Side-chain changes in a minibinder against Peptidase M15

The target is Peptidase M15, or possibly one domain of it.

Target sequence: MNLSPHFTFEELTASELAARQGIDNKPTDVKVINHLKFLAKNLEDVRECLGSPIHINSAYRCLMVNALLGSKPTSAHVKGLAADFVCPGFGSPKEIVKRLSSSNVAYDQLILEFDRWVHIGFSEEGYVPRKQTLIIDKQGTRQFK

Starting binder sequence: MSLAERLKTLSEAFRLVASSEDDSQKKGFLSALRRYAKDPEERRAFREKLADPLREAERGGANSRFLREVREILRR

Backbone model:
Amino acid sequence: MNLSPHFTFEELTASELAARQGIDNKPTDVKVINHLKFLAKNLEDVRECLGSPIHINSAYRCLMVNALLGSKPTSAHVKGLAADFVCPGFGSPKEIVKRLSSSNVAYDQLILEFDRWVHIGFSEEGYVPRKQTLIIDKQGTRQFK
Amino acid sequence: MSLAERLKTLSEAFRLVASSEDDSQKKGFLSALRRYAKDPEERRAFREKLADPLREAERGGANSRFLREVREILRR
Repeated sequence: MNLSPHFTFEELTASELAARQGIDNKPTDVKVINHLKFLAKNLEDVRECLGSPIHINSAYRCLMVNALLGSKPTSAHVKGLAADFVCPGFGSPKEIVKRLSSSNVAYDQLILEFDRWVHIGFSEEGYVPRKQTLIIDKQGTRQFK
Repeated sequence: MSLAERLKTLSEAFRLVASSEDDSQKKGFLSALRRYAKDPEERRAFREKLADPLREAERGGANSRFLREVREILRR
């Protein structure tokens, strides 16, 4: 099911961990589905900003998948408001974070994770995004620049 | 992942899922539990681990259908 021109429900709910473990990672709650539509719309802005297709590594996580990954239950992935991605046609994860942090994309949180992918999270409609830009790696969490 | 790690993870997830109004969280949890409970040793371990959480969730007014499904999966 297309949520936007370039993003599908299947792509934003796919989980390699869920598939390996036989876990149902398909949201049915209307609020979560509406969040995924909002996420897809914002990811179109990201794609336009970077000028190249983006590859979604992970987006929606049900509570069970999220727990198996050791993530906090408050993660934006559980709400359907975050995605981890790469964009090889544009550049490295670090270059992606640099470009998006200087853009007008209205992210709440943008994280360079382990120098391997980008985490982007969005606020619910009606809330002011923080535009928080971070690095997470084995040294911990710190501000980007 | 060790049995001990699966027991801890499932127990923590159970409490969150039981208190959630989102039925798809219950589906995700139940699918994982069904997979792990195929092994009789793991099923027994999960039954023991979840006994108190199930009673607590029932006392707290959690969805009775969900609790019944969890108990059914763990029945031997």

All structures and outcomes here are computed predictions, and none has been tested by experiment.

The first variant makes the change A13V in the binder's first helix, where Ala13 rests against the target's Met64. The result is expected to be a stronger binder than the starting design, and it becomes the baseline, the design on which further changes are made. Val13 keeps Met64 and also reaches the target's Leu63, as does the binder's Leu16. Valine's branched side chain probably fills hydrophobic space that alanine's lone methyl group leaves open.

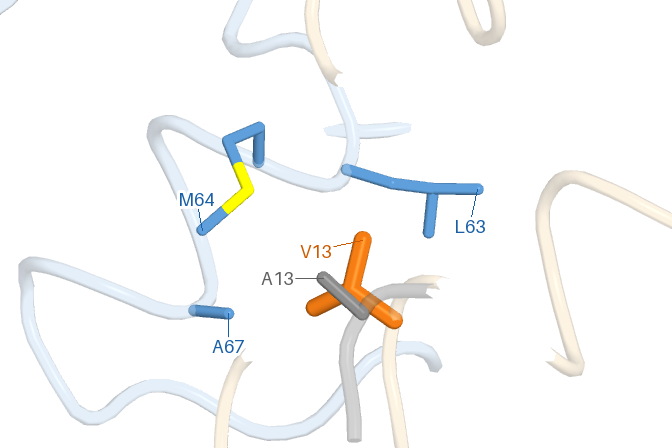
A13V beside the target's Leu63, Met64 and Ala67, with the old side chain in gray, the new one in orange and target residues in blue. Only one of the repeated predictions is pictured each time, with dashes for its possible hydrogen bonds; a bond that most other predictions lack is treated as absent in the text.

Next comes A32M in the second helix, where the binder's Ala32 lies against the target's Ile23 and Met64. A much weaker binder is expected, so alanine stays. Met32 touches the same residues and finds no new partner, while the binder's Ser24 loses a hydrogen bond to the backbone of target Thr28. The helix may sit too close to the target here to accept a long side chain.

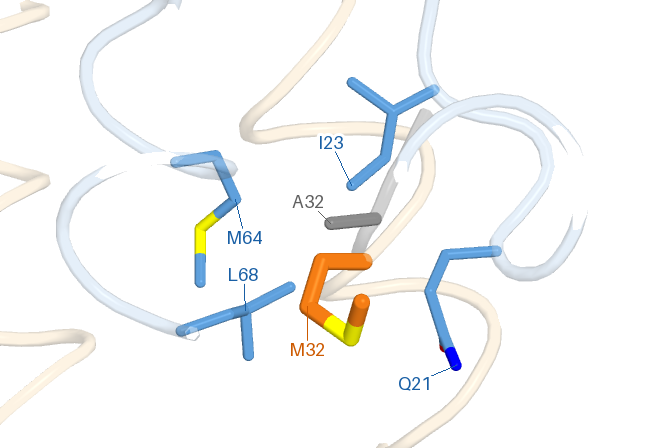
A32M with the target's Gln21, Ile23, Met64 and Leu68.

In L10N+D22E+F29I, the binder's Leu10 and Phe29 start out in contact with the target's Met64, and its Asp22 lies against the like-charged target Asp29. This variant is expected to be a far weaker binder and is dropped. It cannot be placed reliably on the target, so its contacts are unknown. Polar asparagine may suit Met64 poorly, and glutamate preserves the charge repulsion, but no single change can be blamed.

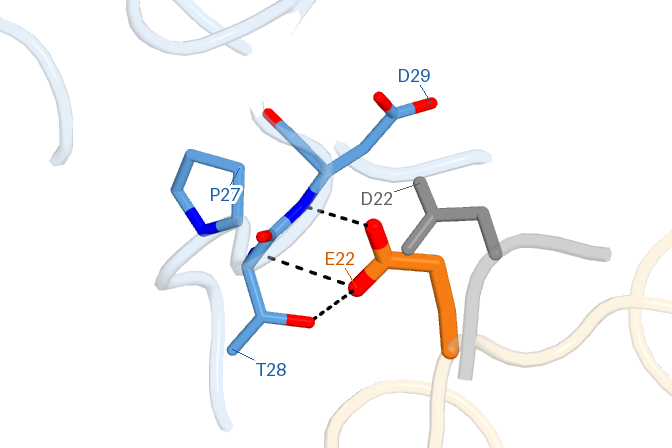
D22E near the target's Pro27, Thr28 and Asp29.

L10I+L16F+F29L exchanges hydrophobic residues for others. The binder's Leu10 and Phe29 both meet the target's Met64, and Leu16 spans the target's Leu63 and Pro73. The combination is expected to be a weaker binder, and the baseline stands. Ile10 still reaches Met64, but Leu29 only grazes it, and Phe16 keeps Pro73 while losing Leu63. A looser fit around Leu63 and Met64 could be responsible, despite some contacts gained elsewhere.

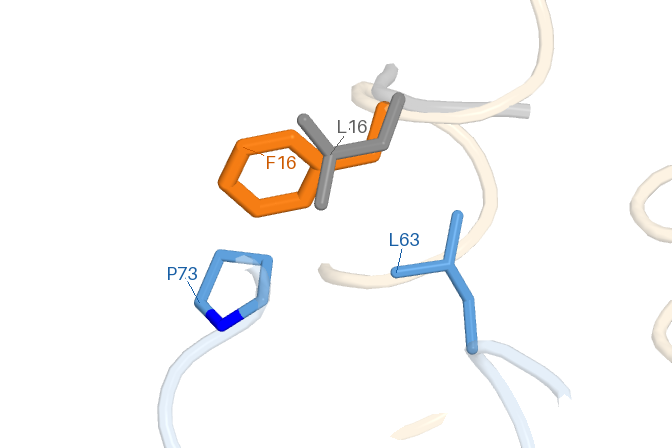
L16F with the target's Leu63 and Pro73.

V13F+S31Y+R35T alters both helices. The binder's Val13 covers the target's Leu63 and Met64, while Ser31 touches target Ile23 and hydrogen-bonds to the backbone of target Asp24. The binder's Arg35 hydrogen-bonds to the target's Gln21 and Arg20 backbone. The expectation is a much weaker binder, which is discarded. No dependable model of the complex emerges. The rings may crowd the interface, and threonine is probably too short to replace arginine's bonds, but these effects cannot be separated.

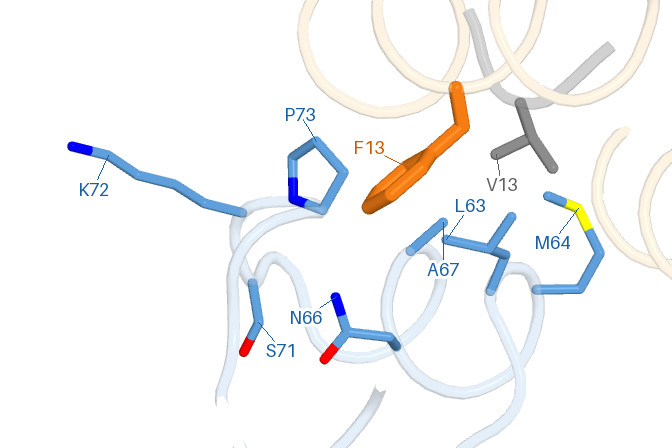
V13F among the target's Leu63, Met64, Ala67 and Pro73.

S31T adds a methyl group to the binder's Ser31, the serine that touches the target's Ile23 and bonds to its Asp24 backbone. This is expected to give a weaker binder, so it is not kept. Thr31 contacts the target's Gly22 and Ile23, but the hydrogen bond is gone, and the binder's Val13 slips off target Leu63. Threonine still has a hydroxyl, yet its branch may stop that group from pointing the same way.

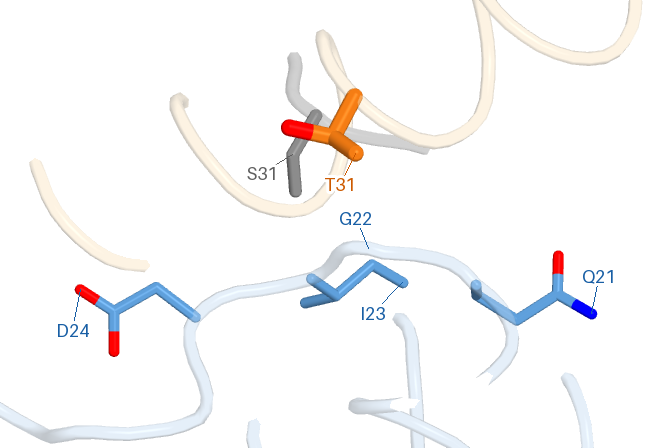
S31T with the target's Gln21, Gly22, Ile23 and Asp24.

S31A removes the hydroxyl from the same binder serine, next to the target's Ile23 and Asp24. The variant is expected to be a weaker binder, and serine remains. Ala31 still touches Ile23 but has no side-chain group to bond with the Asp24 backbone. Since a larger and a smaller residue both lose this bond and both fare worse, the bond itself probably matters.

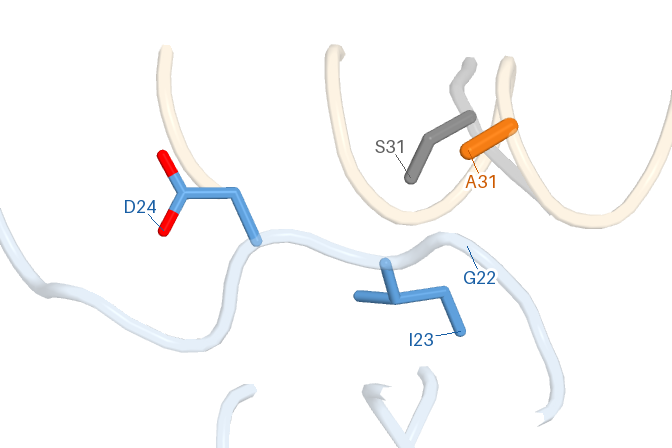
S31A with the target's Gly22, Ile23 and Asp24.

F29V shrinks the binder's Phe29, whose ring leans on the target's Met64. It is expected to be about as strong a binder as the baseline, which is retained. Val29 hardly reaches Met64 and the binder's Leu16 loses target Leu63, while the binder's Thr9 and Tyr36 pick up the target's Leu68 and Gln21, respectively. Either these shifts offset one another or the ring contributes little.

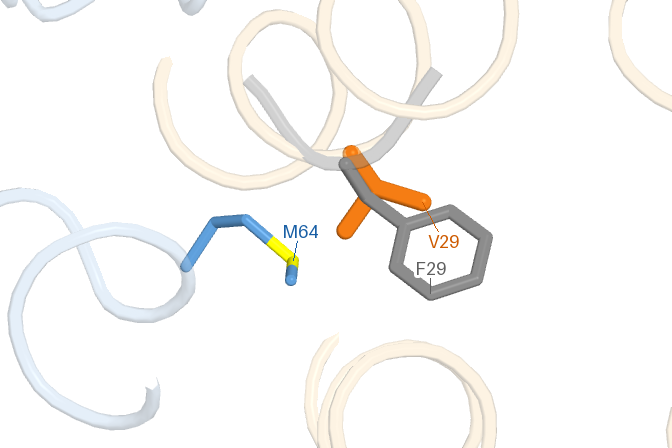
F29V beside the target's Met64.

L10W+G28A+A32Y enlarges each residue it changes. The binder's Leu10 contacts the target's Met64, Gly28 skims the target's Ile23, Asp24, Cys62 and Met64, and Ala32 sits on Ile23 and Met64. A far weaker binder is the expected result, and it is set aside. Trp10 keeps Met64, Ala28 presses on Cys62, and Tyr32 extends to the target's Gln21 and Leu68. However, the binder's Lys27 and Ser31 lose their close fit with Asp24 and Ile23. Added bulk may displace the second helix, which would agree with A32M, though the changes are not tested separately.

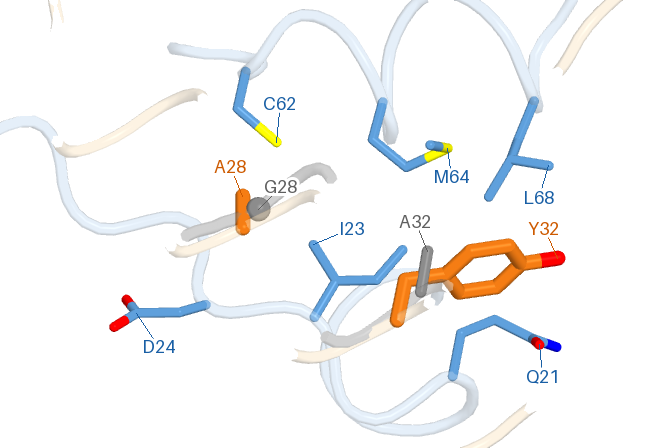
A32Y and G28A among the target's Gln21, Ile23, Asp24, Cys62, Met64 and Leu68.

In T9S+S24D+S31L, the binder's Thr9 starts against the target's Ala67. Its Ser24 touches target Pro27 and Thr28 and bonds to the Thr28 backbone, and its Ser31 bonds to the target's Asp24 backbone. This variant is expected to be a much weaker binder and goes no further. Its position on the target is too uncertain to read contacts from. Leucine cannot make serine's hydrogen bond, and the new aspartate brings negative charge near the target's Asp29, so either might contribute.

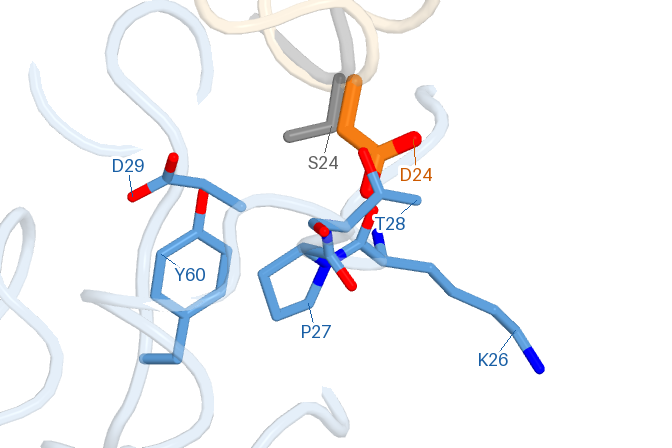
S24D near the target's Pro27, Thr28 and Asp29, with the variant superimposed on the baseline's pose.

Y36F takes the hydroxyl off the binder's Tyr36, which in the baseline only brushes the target's Gln21 and Leu68. The variant is expected to be a stronger binder and becomes the new baseline, carrying A13V+Y36F. Phe36 settles against Leu68. The likely benefit is closer contact between the aromatic ring and that hydrophobic side chain.

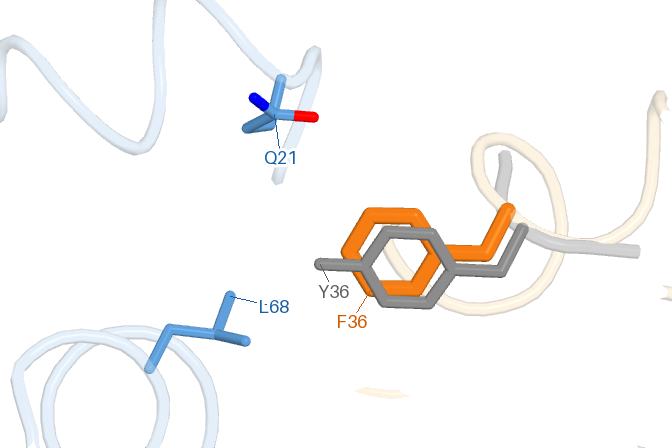
Y36F with the target's Gln21 and Leu68.

S31T is now tried on this baseline, where the binder's Ser31 still touches the target's Ile23 and bonds to its Asp24 backbone. Again a weaker binder is expected, and the change is left out. As before, Thr31 gains the target's Gly22 at the cost of the hydrogen bond, and the binder's Val13 loses target Leu63. Seeing this in both backgrounds strengthens the inference that serine's geometry is what suits the site.

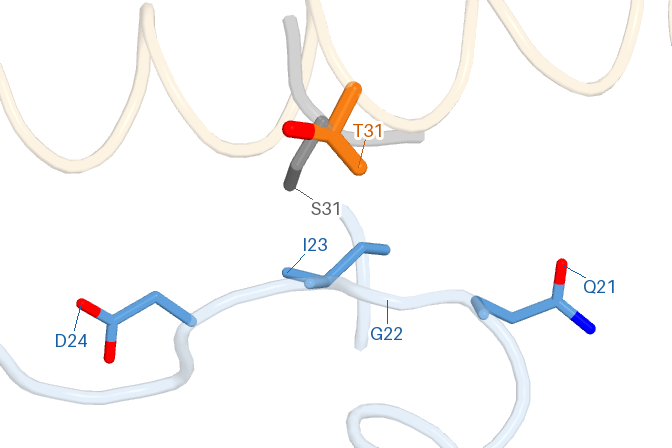
S31T in the Phe36 background, with the target's Gln21, Gly22, Ile23 and Asp24.

R6L+L10F+K27R changes the binder's Arg6, which has no consistent target partner, Leu10, which contacts target Met64, and Lys27, which lies along target Asp24. Together they are expected to make a stronger binder, and all are carried into the baseline. Leu6 lightly touches the target's Leu68, and Phe10 stays on Met64. Arg27 forms a salt bridge with Asp24 and a hydrogen bond to the backbone of target Lys26, and the binder's Arg35 and Phe36 gain contacts with target Gln21. Arginine's broad, positively charged tip is well suited to joining a carboxylate and a backbone carbonyl, but the gain can only be credited to the set.

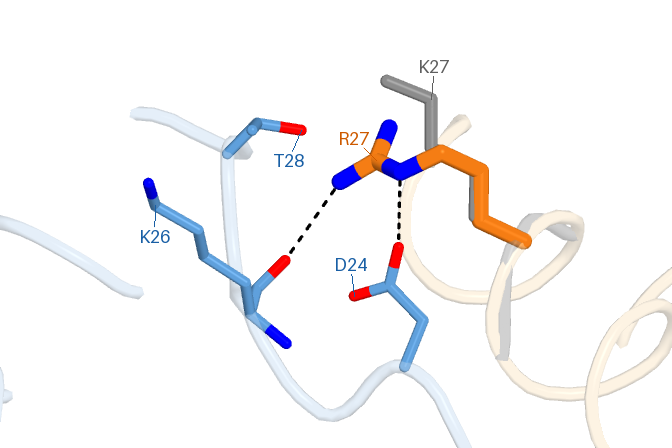
K27R with the target's Asp24, Lys26 and Thr28.

V13I slightly lengthens the binder's Val13, which lies on the target's Leu63 and Met64. The variant is expected to be neither a stronger nor a weaker binder, so valine is kept. Ile13 holds both contacts and adds the target's Ala67. There seems to be room for the extra carbon, but little to gain from it.

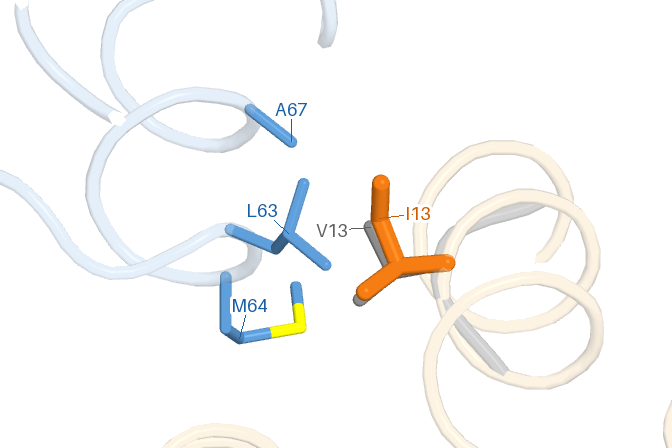
V13I with the target's Leu63, Met64 and Ala67.

M1L+L6K+G28E involves only light contacts: the binder's Met1 and Leu6 brush the target's Leu68, and Gly28 skims the target's Ile23, Asp24, Cys62 and Met64. The outcome is expected to be a far weaker binder, leaving the baseline unchanged. Leu1 now rests on Leu68, Lys6 has no lasting partner, and Glu28 pushes against Cys62. The binder's Gln25 loses its hydrogen bond to target Tyr60, and its Ser24 leaves target Pro27. A charged side chain in the narrow gap at position 28 is a plausible cause, although it is not isolated.

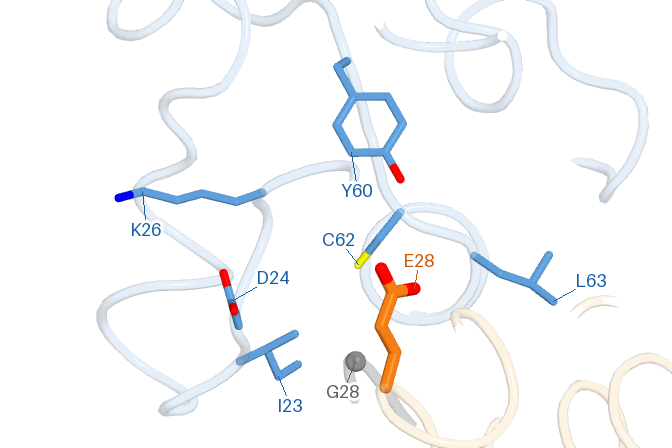
G28E among the target's Ile23, Asp24, Tyr60, Cys62 and Leu63.

V13Y puts an aromatic ring in place of the binder's Val13, over the target's Leu63 and Met64. It is expected to be a weaker binder and is not adopted. Tyr13 keeps those contacts and extends to the target's Ala67 and Pro73, but the binder's Thr9 loses Ala67 and its Leu16 loses Leu63. The ring apparently gains its reach by displacing its neighbours, whereas valine and isoleucine fit between them.

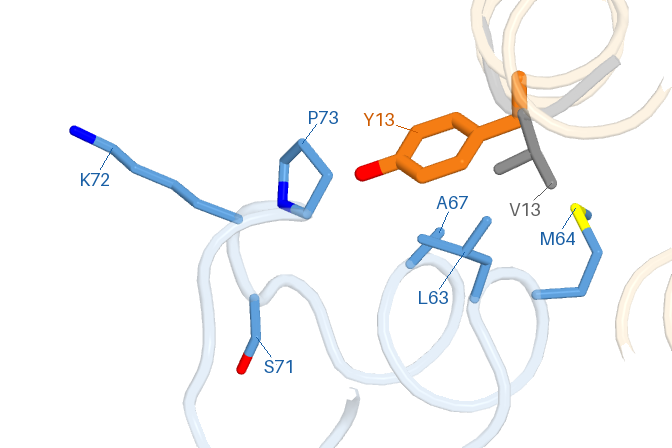
V13Y among the target's Leu63, Met64, Ala67 and Pro73.

F36Y returns the hydroxyl to the binder's position 36, where Phe36 now contacts the target's Gln21 and Leu68. An about equally strong binder is expected, and phenylalanine stays. Tyr36 keeps both contacts, unlike the loosely placed tyrosine of the earlier baseline. This suggests that seating the ring against Leu68 matters more than the hydroxyl, and that a change's effect depends on the surrounding sequence.

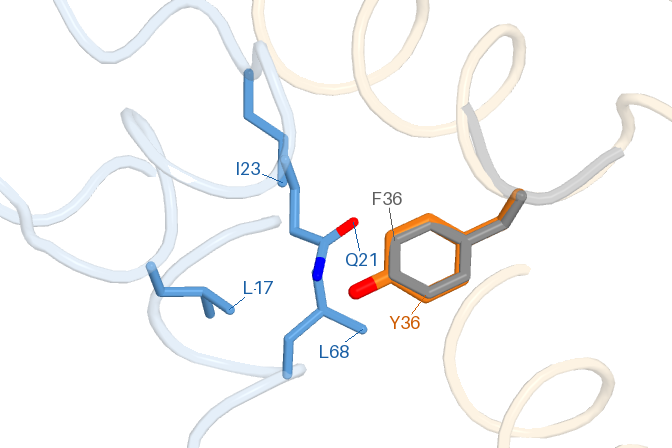
F36Y with the target's Leu17, Gln21, Ile23 and Leu68.

S24Y enlarges the binder's Ser24, which touches the target's Pro27. The variant is expected to be a weaker binder, so the baseline holds. Tyr24 spreads across the target's Pro27, Asp29, Val32 and Tyr60, but the binder's Gln25 loses its hydrogen bond to Tyr60 and its Asp22 moves off Asp29. The wider contact probably fails to repay the disturbance to Gln25.

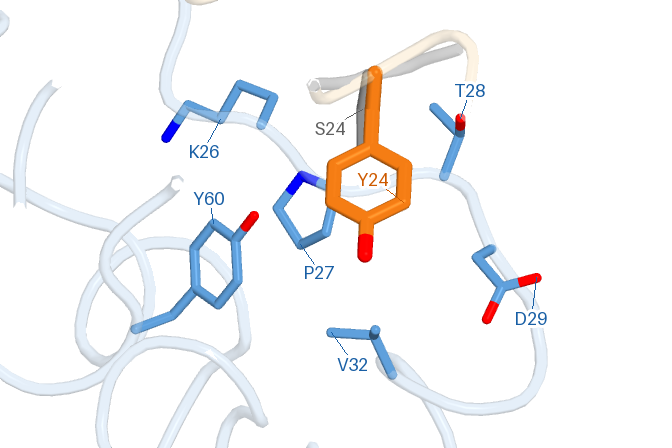
S24Y among the target's Pro27, Asp29, Val32 and Tyr60.

The best design overall carries R6L+L10F+A13V+K27R+Y36F. It is expected to be a far stronger binder than the starting design, and its interface is predicted with confidence.

Final binder sequence: MSLAELLKTFSEVFRLVASSEDDSQKRGFLSALRRFAKDPEERRAFREKLADPLREAERGGANSRFLREVREILRR

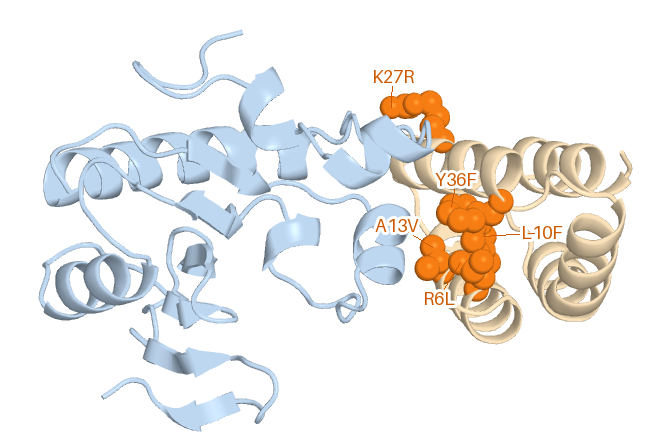
The final complex, with the target in pale blue, the binder in pale orange and the side chains that differ from the start as orange spheres.

Against this target, the predictions favor well-fitted hydrophobic side chains over its Leu63, Met64, Ala67 and Leu68. On the binder, that means valine or isoleucine at position 13, flanked by Thr9, Phe10 and Leu16, and an aromatic ring at 36 seated against Leu68. Position 29 also meets Met64 but tolerates valine.

Along the second helix, the predictions favor small residues and precise polar contacts. Ser31 bonds to the target's Asp24 backbone, and Arg27, adopted together with Leu6 and Phe10, pairs with that residue's side chain. The binder's Gln25 bonds to the target's Tyr60 and Leu63 backbone, and its Arg35 to target Gln21, though neither is changed on its own. Alanine suits position 32, serine suits 24, and glycine appears safest at 28, where replacements are seen only in combination. The changes to avoid are replacing Ser31, adding bulk at 32, and placing large rings at 13 or 24, where they touch more of the target but cost neighbouring residues their contacts.